# Side-chain swaps in a nanobody against a Clostridioides difficile sigma factor

The target, a sigma factor from Clostridioides difficile (possibly just one domain of it): MDKNKMLKTLVRKAQSGDELAFNDILNVLDKEIKINASIYAKYLEGIFEKDDLIAEAQAGLWKSIMNYKIEIEYVSAYFQKVIKNNILRLVNKSKTQKFTNEILVLNK

The starting nanobody (VHH): QVQLQESGGGSVQAGGSLTLSCAASGYGFTIYMMGWFRQAPGKENEGVAAIDLNDGSTTYADSVKGRFTISRDNAKDTVYLRMNSLKPEDTAIYYCASLAKPRDTGLSPRYWGQGTQVTVSS

In silico complex, binder last:
């Protein structure tokens, strides 16, 4: 069974409330989550760490699974984009926080 | 990439006013945050003011609150720092900085201008 077909099946199970199916999706995508988190962790600023990127990607996947539509043909590629987008969102948020904190001088 | 150009610096007596401008240009990015930093001789770089270009919210350093005002033009490609009641301790090189979001998925790098000198004499 190809990865795309397997992910589609797991998504339908997860949408019906199967928590094991959600965990199976995370396991299938674990390498992609960790690779993206490692690539972008070096750009983090402020109080965020690599584990925050991993958690953000997992949260974004949960949301995408709950909103998944059958018309999304290439679900594996879709989830890889969700992972990258959520990781980059937190990295970019960390830069905004640092920009503002430098003006407020909150740590003095 | 984004380019930032400051203007409006100069010399003024204490109590005077100056307005700095920072014009942004670039391709492939949307600027969403702009601000001013300054560095006086022998001192560390410090933040002065920032504006969120999406919602217009502003942030000011305590040392300039009530005296300085940051604003933007309607096109959101130029910001201004109106500096009133200037003091000798405001003397510094003022740098414009921005955060820009690429139109495609990517990092939001920080960009800097070249700086403009403000000198306040007593």
């Amino acid at each position: 069974m190809d990865k795309n077909k397997m992910l589609k099946t797991l998504v339908r199970k997860a949408q019906s409330g199967d928590e094991l199916a959600f965990n199976d999706i995370l396991n299938v995508l674990d390498k992609e989550i960790k690779i993206n988190a490692s690539i972008y962790a070096k750009y983090l600023e402020g109080i965020f760490e690599k584990d925050d990127l991993i958690a953000e990607a997992q949260a974004g996947l949960w949301k995408s699974i709950m909103n998944y539509k059958i018309e999304i043909e290439y679900v594996s590629a879709y989830f890889q984009k969700v992972i990258k987008n959520n990781i980059l969102r937190l990295v970019n948020k960390s830069k905004t926080q640092k920009f503002t904190n430098e003006i407020l001088v909150l740590n003095k | 990439q984004v380019q930032l150009q400051e203007s409006g610096g100069g010399s003024v007596q204490a109590g005077g006013s100056l307005t700095l401008s920072c014009a942004a240009s670039g391709y492939g990015f949307t600027i969403y945050m702009m601000g001013w930093f300054r560095q006086a001789p022998g001192k560390e770089n410090e933040g002065v003011a920032a504006i969120d270009l999406n919602d217009g919210s502003t942030t000011y350093a305590d040392s300039v609150k009530g005296r300085f005002t940051i604003s933007r033009d309607n096109a959101k490609d130029t910001v201004y720092l109106r500096m009133n009641s200037l003091k000798p301790e405001d003397t510094a090189i003022y740098y414009c900085a921005s955060l820009a979001k690429p139109r495609d998925t990517g990092l939001s790098p920080r960009y800097w201008g070249q700086g403009t000198q403000v000198t306040v004499s007593s």

Both chains are numbered sequentially, so don't expect a standard antibody scheme. All the structures and binding effects here are computed predictions rather than bench measurements.

The site is a mostly helical stretch of the target from Asn85 to Leu104, plus Tyr43. In the starting model, the target's Phe99 is surrounded by the binder's Met33 (CDR1), Phe37 (framework), Ala50 (CDR2), and Ala97, Leu99 and Arg110 (CDR3). Binder Arg110 also forms a salt bridge with target Glu102, while binder residues 105 to 108 run past the target's Asn85, Leu88, Asn92 and Tyr43. Each mutant is built on and compared with the best design so far, which I'll call the parent.

## 1. M33L and T59I

In silico, the M33L/T59I mutant's affinity improves over the starting design. Leu33 in CDR1 lies against the target's Phe99, just as methionine does. In CDR2, Thr59 contacts target Ile103 and Leu104, and isoleucine keeps both while adding Thr100. Trading a hydroxyl for more hydrocarbon plausibly suits that greasy patch, though this mutant alone can't divide the credit. Both swaps go into the parent.

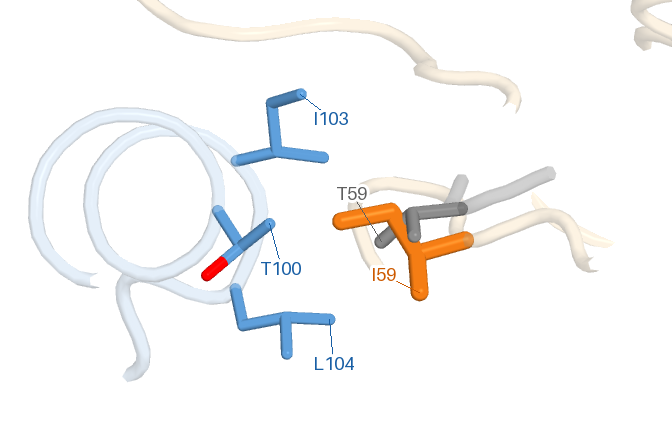
T59I beside target Thr100, Ile103 and Leu104, with the old side chain in gray, the new one in orange and the target's residues in blue. Each close-up shows one of several predicted models, with close polar atoms joined by dashes; the discussion ignores those that don't recur across predictions.

## 2. Y32E

Relative to the parent, Y32E makes the nanobody an equivalent predicted binder. Tyr32 in CDR1 hydrogen-bonds to the target's Thr96, whereas glutamate finds no lasting partner. Elsewhere, binder Leu99 picks up target Lys95 and binder Leu107 picks up Val91. Either the hydrogen bond is worth little or those contacts make up for it. The parent keeps Tyr32.

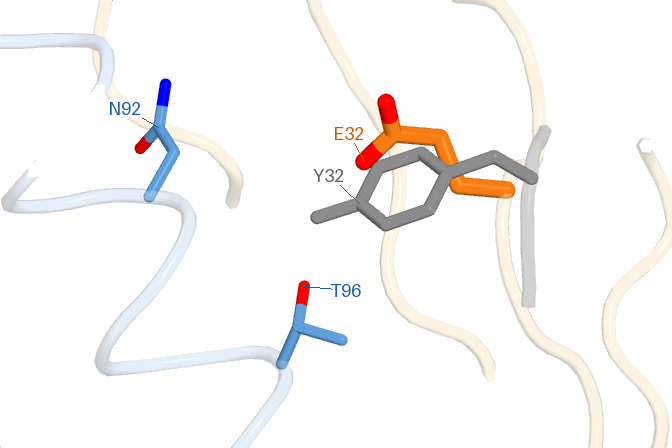
Y32E with target Asn92 and Thr96.

## 3. P109D

The P109D mutant's modelled grip on the target is tighter than before. Neither proline nor aspartate at this CDR3 position makes steady contact with the target, but nearby binder Leu107 gains target Val91. Removing proline's backbone constraint may let the loop settle better. That's a guess, since the same Val91 contact appears with Y32E and brings no net gain. Asp109 is carried forward.

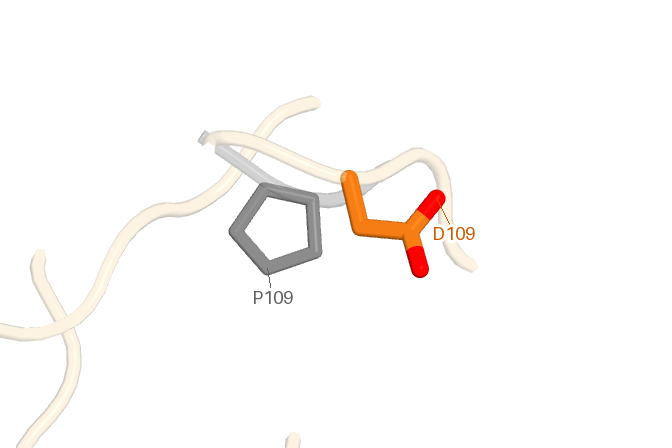
P109D, with no target residue near enough to be drawn.

## 4. T105S and L107Y

With T105S and L107Y present, predicted binding appears diminished. In the parent's CDR3, Thr105 touches and hydrogen-bonds to target Asn85, and Leu107 nestles among target Tyr40, Tyr43, Leu88 and Val91. Serine loses its hold on Asn85, and tyrosine retains only Tyr43. Binder Ser108 also stops packing against Asn92, although binder Leu33 gains Thr96.

A flat ring with a polar tip probably fits this hydrophobic spot less well than leucine, but either swap could be responsible. Neither is kept.

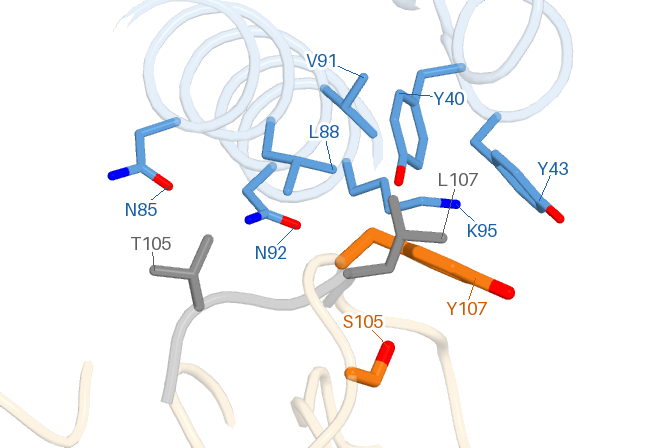
L107Y and T105S with target Tyr40, Tyr43, Asn85, Leu88, Val91, Asn92 and Lys95.

## 5. L33D

Introduced into the binder, L33D gives a predicted affinity that is severely compromised. Leu33 rests on the target's Phe99, and with aspartate there the complex can't be modelled reliably. The likely problem is that a carboxylate gives up its water to sit against an aromatic ring and gets little back. Leu33 stays.

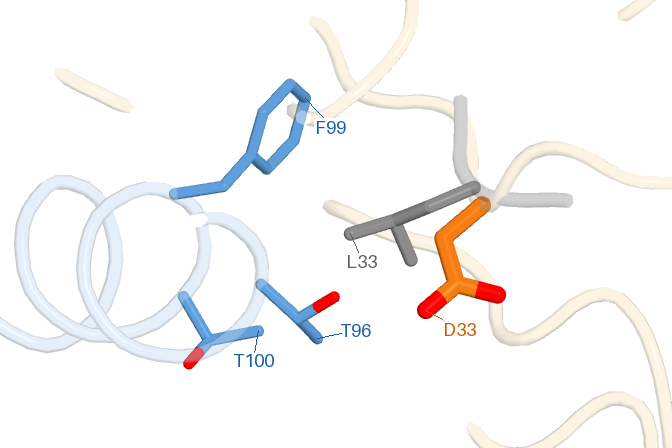
L33D laid onto the parent's pose, with target Thr96, Phe99 and Thr100.

## 6. S98L

What happens to computed binding with S98L is that it drops sharply. Ser98 in CDR3 only grazes the target's Phe99, and leucine gets no more contact. Binder Phe37 even gains target Ile103, so the contacts don't explain the loss. Perhaps the larger side chain disturbs the nanobody's own packing at the base of the loop. The parent retains serine.

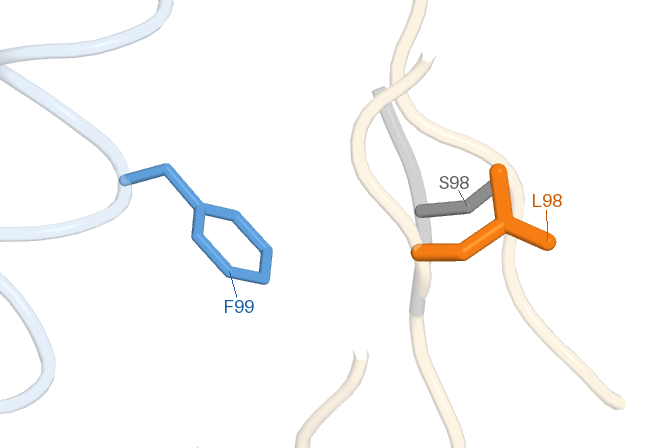
S98L next to target Phe99.

## 7. A50E and I59V

In silico, affinity declines steeply with the CDR2 pair A50E and I59V. Ala50 touches just the target's Phe99, while glutamate also reaches Ile103 and Thr100, hydrogen-bonding to the latter. Valine at 59 keeps target Leu104 but gives up isoleucine's contacts with Thr100 and Ile103.

Extra contacts aren't automatically useful: glutamate's may come at the price of burying a charge in a nonpolar patch. The shorter side chain at 59 could hurt too, and both swaps are dropped.

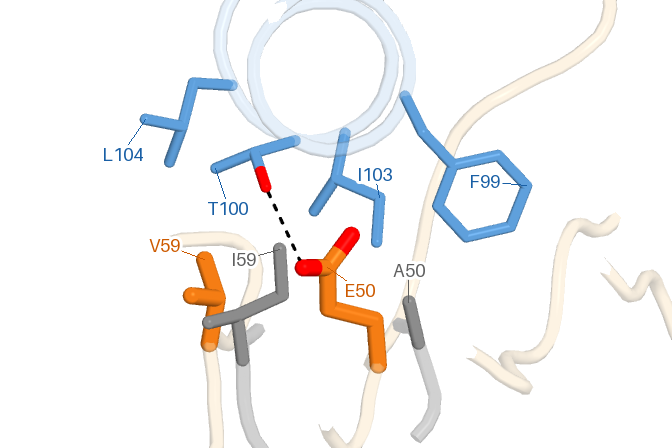
I59V and A50E with target Phe99, Thr100, Ile103 and Leu104.

## 8. G35A and G106S

Compared with the parent, G35A plus G106S makes the nanobody a much poorer binder in the prediction. Gly35 in CDR1 hardly reaches the target's Phe99, and alanine presses against it. In CDR3, Ser106 keeps glycine's backbone hydrogen bond to target Asn92 and adds contact with Leu88.

Meanwhile, binder Ala50 loses Phe99 and binder Phe37 loses Glu102. The new methyl may be nudging the target's ring out of its seat, though I can't separate that from the serine's effect. Both glycines stay.

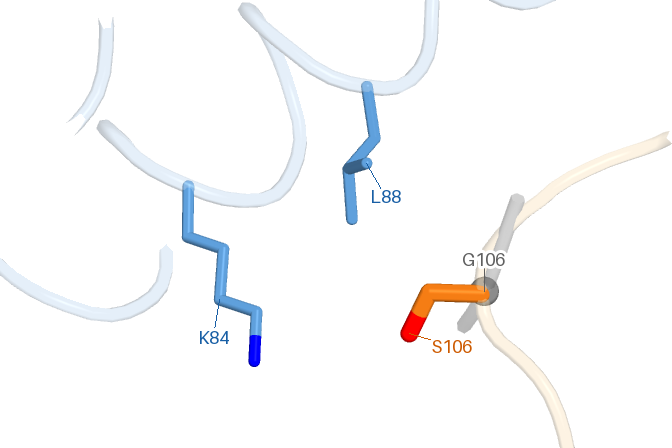
G106S with target Lys84 and Leu88.

## 9. G106F

The G106F mutant's grip on the target is predicted to be looser than the parent's. The backbone hydrogen bond to target Asn92 survives, and the new ring leans on Leu88, so the contacts offer no reason for the decline. Glycine can adopt backbone angles that other residues find costly, and this part of CDR3 may need that freedom. The swap isn't kept.

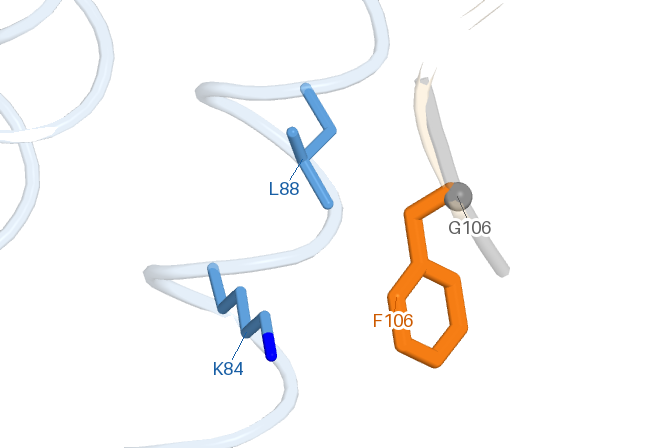
G106F with target Lys84 and Leu88.

## 10. L33M

In the presence of L33M, modelled binding appears essentially unaffected. This restores the original methionine, which contacts the target's Phe99 as leucine does, although binder Leu107 slips off target Val91. Either medium-sized hydrophobic side chain seems to serve. That suggests T59I supplies most of the first mutant's gain, with the caveat that the background now includes Asp109. The parent keeps Leu33.

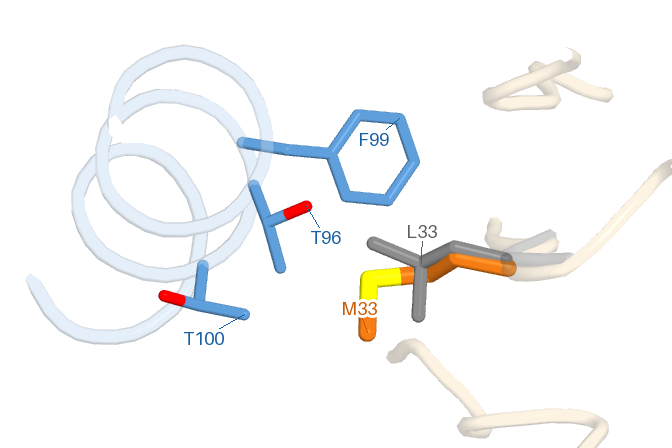
L33M with target Thr96, Phe99 and Thr100.

## 11. I59L and S98D

Together, I59L and S98D give an expected affinity that is badly compromised. In the parent, Ile59 covers target Thr100, Ile103 and Leu104, and Ser98 brushes Phe99. The mutant has no dependable pose from which to read new contacts. Given the S98L result, I suspect the aspartate, but leucine's different branching at 59 isn't tested alone. The parent is unchanged.

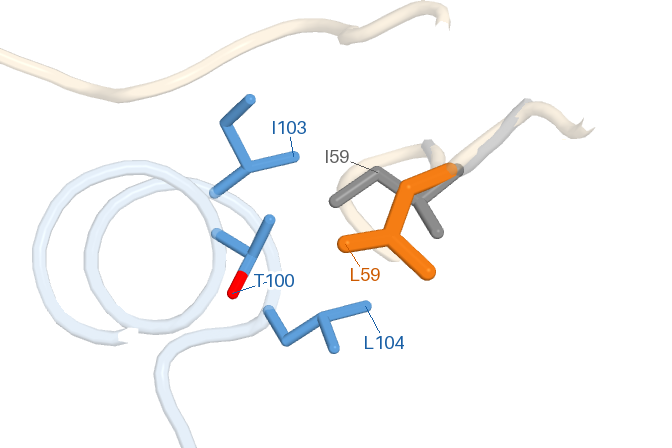
I59L laid onto the parent's pose, with target Thr100, Ile103 and Leu104.

## 12. S108G

With S108G, predicted binding stays put. Ser108 in CDR3 packs against the target's Asn92 and hydrogen-bonds to it through both side chain and backbone. Glycine retains only the backbone bond, so the serine side chain seems to add little, perhaps because water is about as good a partner for its hydroxyl. With nothing gained, Ser108 remains.

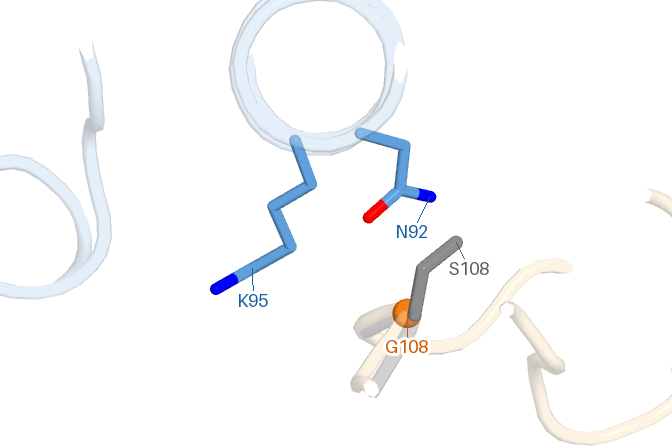
S108G with target Asn92 and Lys95.

## 13. A50P and L99D

In silico, the A50P/L99D mutant's affinity falls far below the parent's. Binder Ala50 and Leu99 both line the space around target Phe99, with Leu99 also touching Thr96. After the swaps, no trustworthy pose emerges. Proline could distort the strand at CDR2, and aspartate puts a charge where a hydrophobic wall belongs. Either might be enough, and both are discarded.

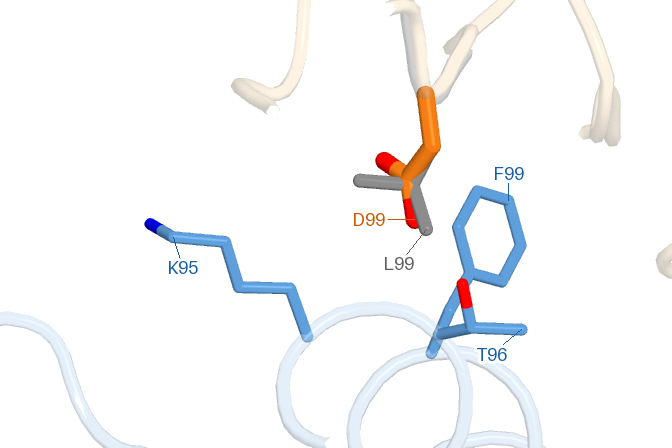
L99D with target Lys95, Thr96 and Phe99.

## 14. S98Y and G106Y

Relative to the parent, S98Y with G106Y yields a far weaker predicted binder. Tyr98 skims the target's Phe99 just as serine does, Tyr106 preserves the backbone hydrogen bond to target Asn92, and binder Phe37 gains Ile103. Those contacts don't account for the drop. It does fit the earlier single swaps, where extra bulk hurts at each of these CDR3 positions. Neither tyrosine is carried forward.

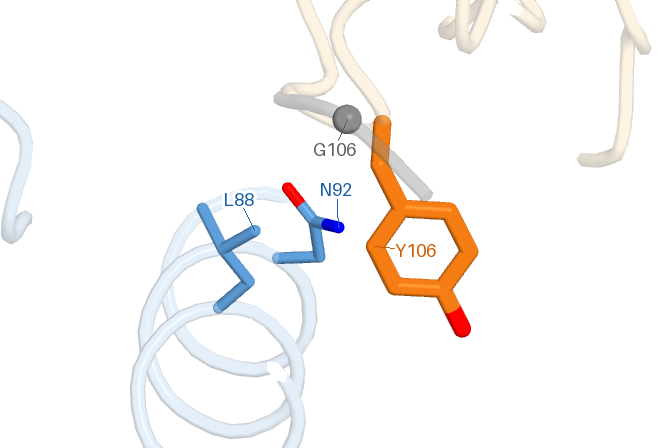
G106Y with target Leu88 and Asn92.

## 15. L33G and G35S

The computed grip of the L33G/G35S mutant is much looser than before. The parent has Leu33 against the target's Phe99 and Gly35 just at the edge of contact, while the mutant can't be placed on the target with confidence. Presumably glycine strips away a hydrophobic surface, serine crowds the ring with a polar group, or both. CDR1 stays as it is.

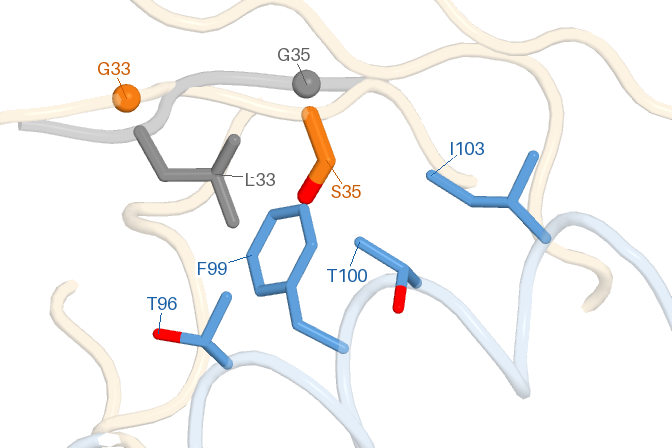
L33G and G35S laid onto the parent's pose, with target Thr96, Phe99, Thr100 and Ile103.

## 16. L33R

With L33R in place, predicted binding appears greatly diminished. Leucine's contact with target Phe99 gives way to a complex with no reliable pose. Arginine can pair well with aromatic rings, but here it is probably too long and too polar. Since charges of both signs fare badly while leucine and methionine are interchangeable, position 33 seems to need a nonpolar side chain. Leu33 is retained.

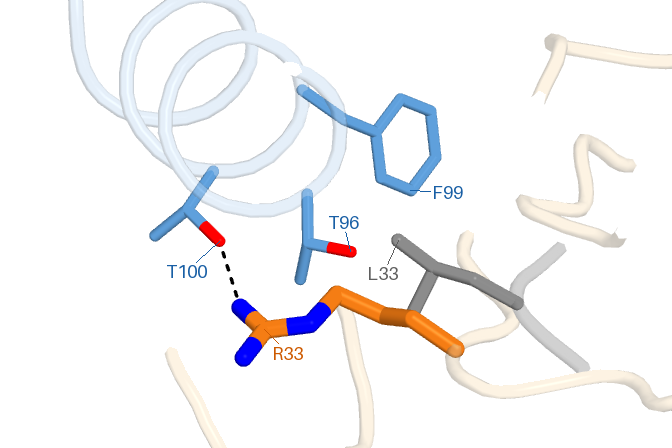
L33R with target Thr96, Phe99 and Thr100.

## 17. K101I

Introduced into CDR3, K101I gives an improved predicted affinity. Lysine and isoleucine both make only glancing contact with the target's Asn92, and binder Ser108 loses its side-chain hydrogen bond to that residue, so the contacts don't explain the gain. Isoleucine might steady the loop, or shedding a positive charge might help near a lysine-rich target helix. Ile101 joins the parent.

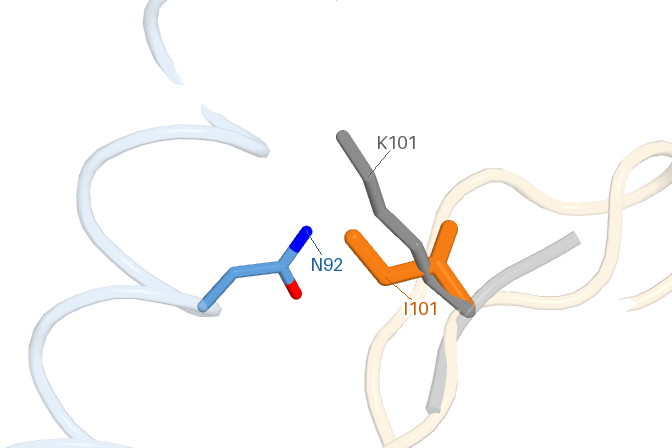
K101I near target Asn92.

## 18. L99I

What happens to modelled binding with L99I is that it goes down a long way. Isoleucine at this CDR3 position touches the same target residues as leucine, Thr96 and Phe99, and binder Ser108 even regains its side-chain bond to Asn92. The contacts alone give no explanation. Branching closer to the backbone may spoil the fit or the loop's shape, a reminder that isomers aren't always interchangeable. Leu99 stays.

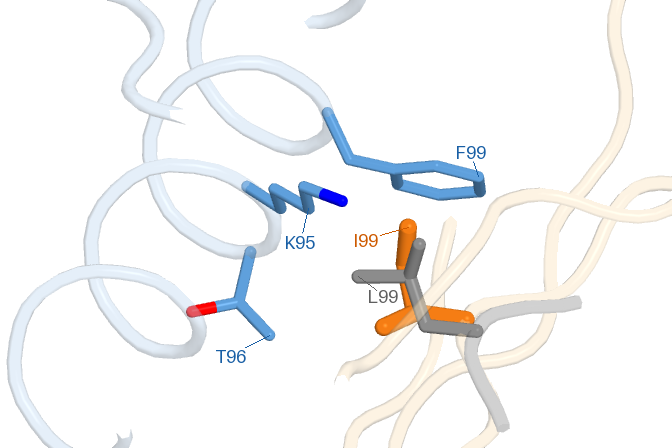
L99I with target Lys95, Thr96 and Phe99.

## The best design and what the target wants

The best design is mutant 17, which carries M33L, T59I, K101I and P109D. It has a confidently modelled interface and is predicted to bind far better than the starting nanobody.

Its sequence: QVQLQESGGGSVQAGGSLTLSCAASGYGFTIYLMGWFRQAPGKENEGVAAIDLNDGSTIYADSVKGRFTISRDNAKDTVYLRMNSLKPEDTAIYYCASLAIPRDTGLSDRYWGQGTQVTVSS

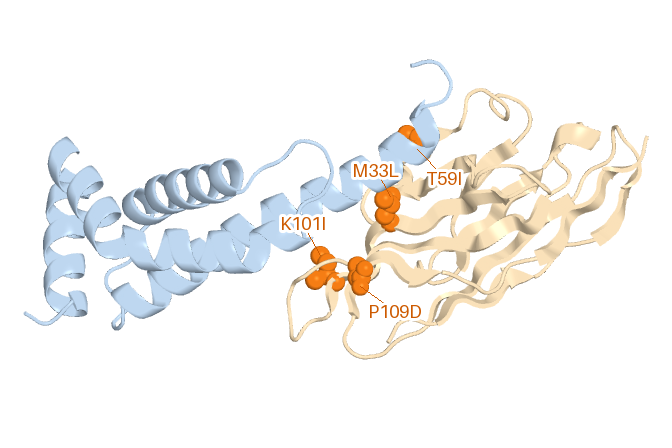
The final complex, with the target in pale blue, the binder in pale orange and the side chains that differ from the start as orange spheres.

Above all, the predictions favor a snug, largely nonpolar pocket for the target's Phe99. On the binder, that means leucine or methionine at 33, leucine rather than isoleucine at 99, and the original Phe37, Ala50 and Ala97. Arg110 completes the pocket and pairs with target Glu102, though no mutant tests it.

On either side, the models favor aliphatic contacts: binder Ile59 on target Thr100, Ile103 and Leu104, and binder Leu107 on target Tyr43, Leu88 and Val91. The evidence for both comes from paired swaps. Binder residues 106 and 108 hold target Asn92 through their backbones, whereas the side-chain hydrogen bonds of Tyr32 and Ser108 look dispensable. Ile101 and Asp109 are preferred despite making little or no contact, so CDR3's shape or charge probably matters too.

The predictions argue against charge at binder position 33 and bulk at Ser98 or Gly106. Replacing Gly35 or Ala50, or putting aspartate at 99, also looks risky, although those swaps only come in pairs. Around this site, a larger side chain that touches more of the target is no guarantee of better predicted binding.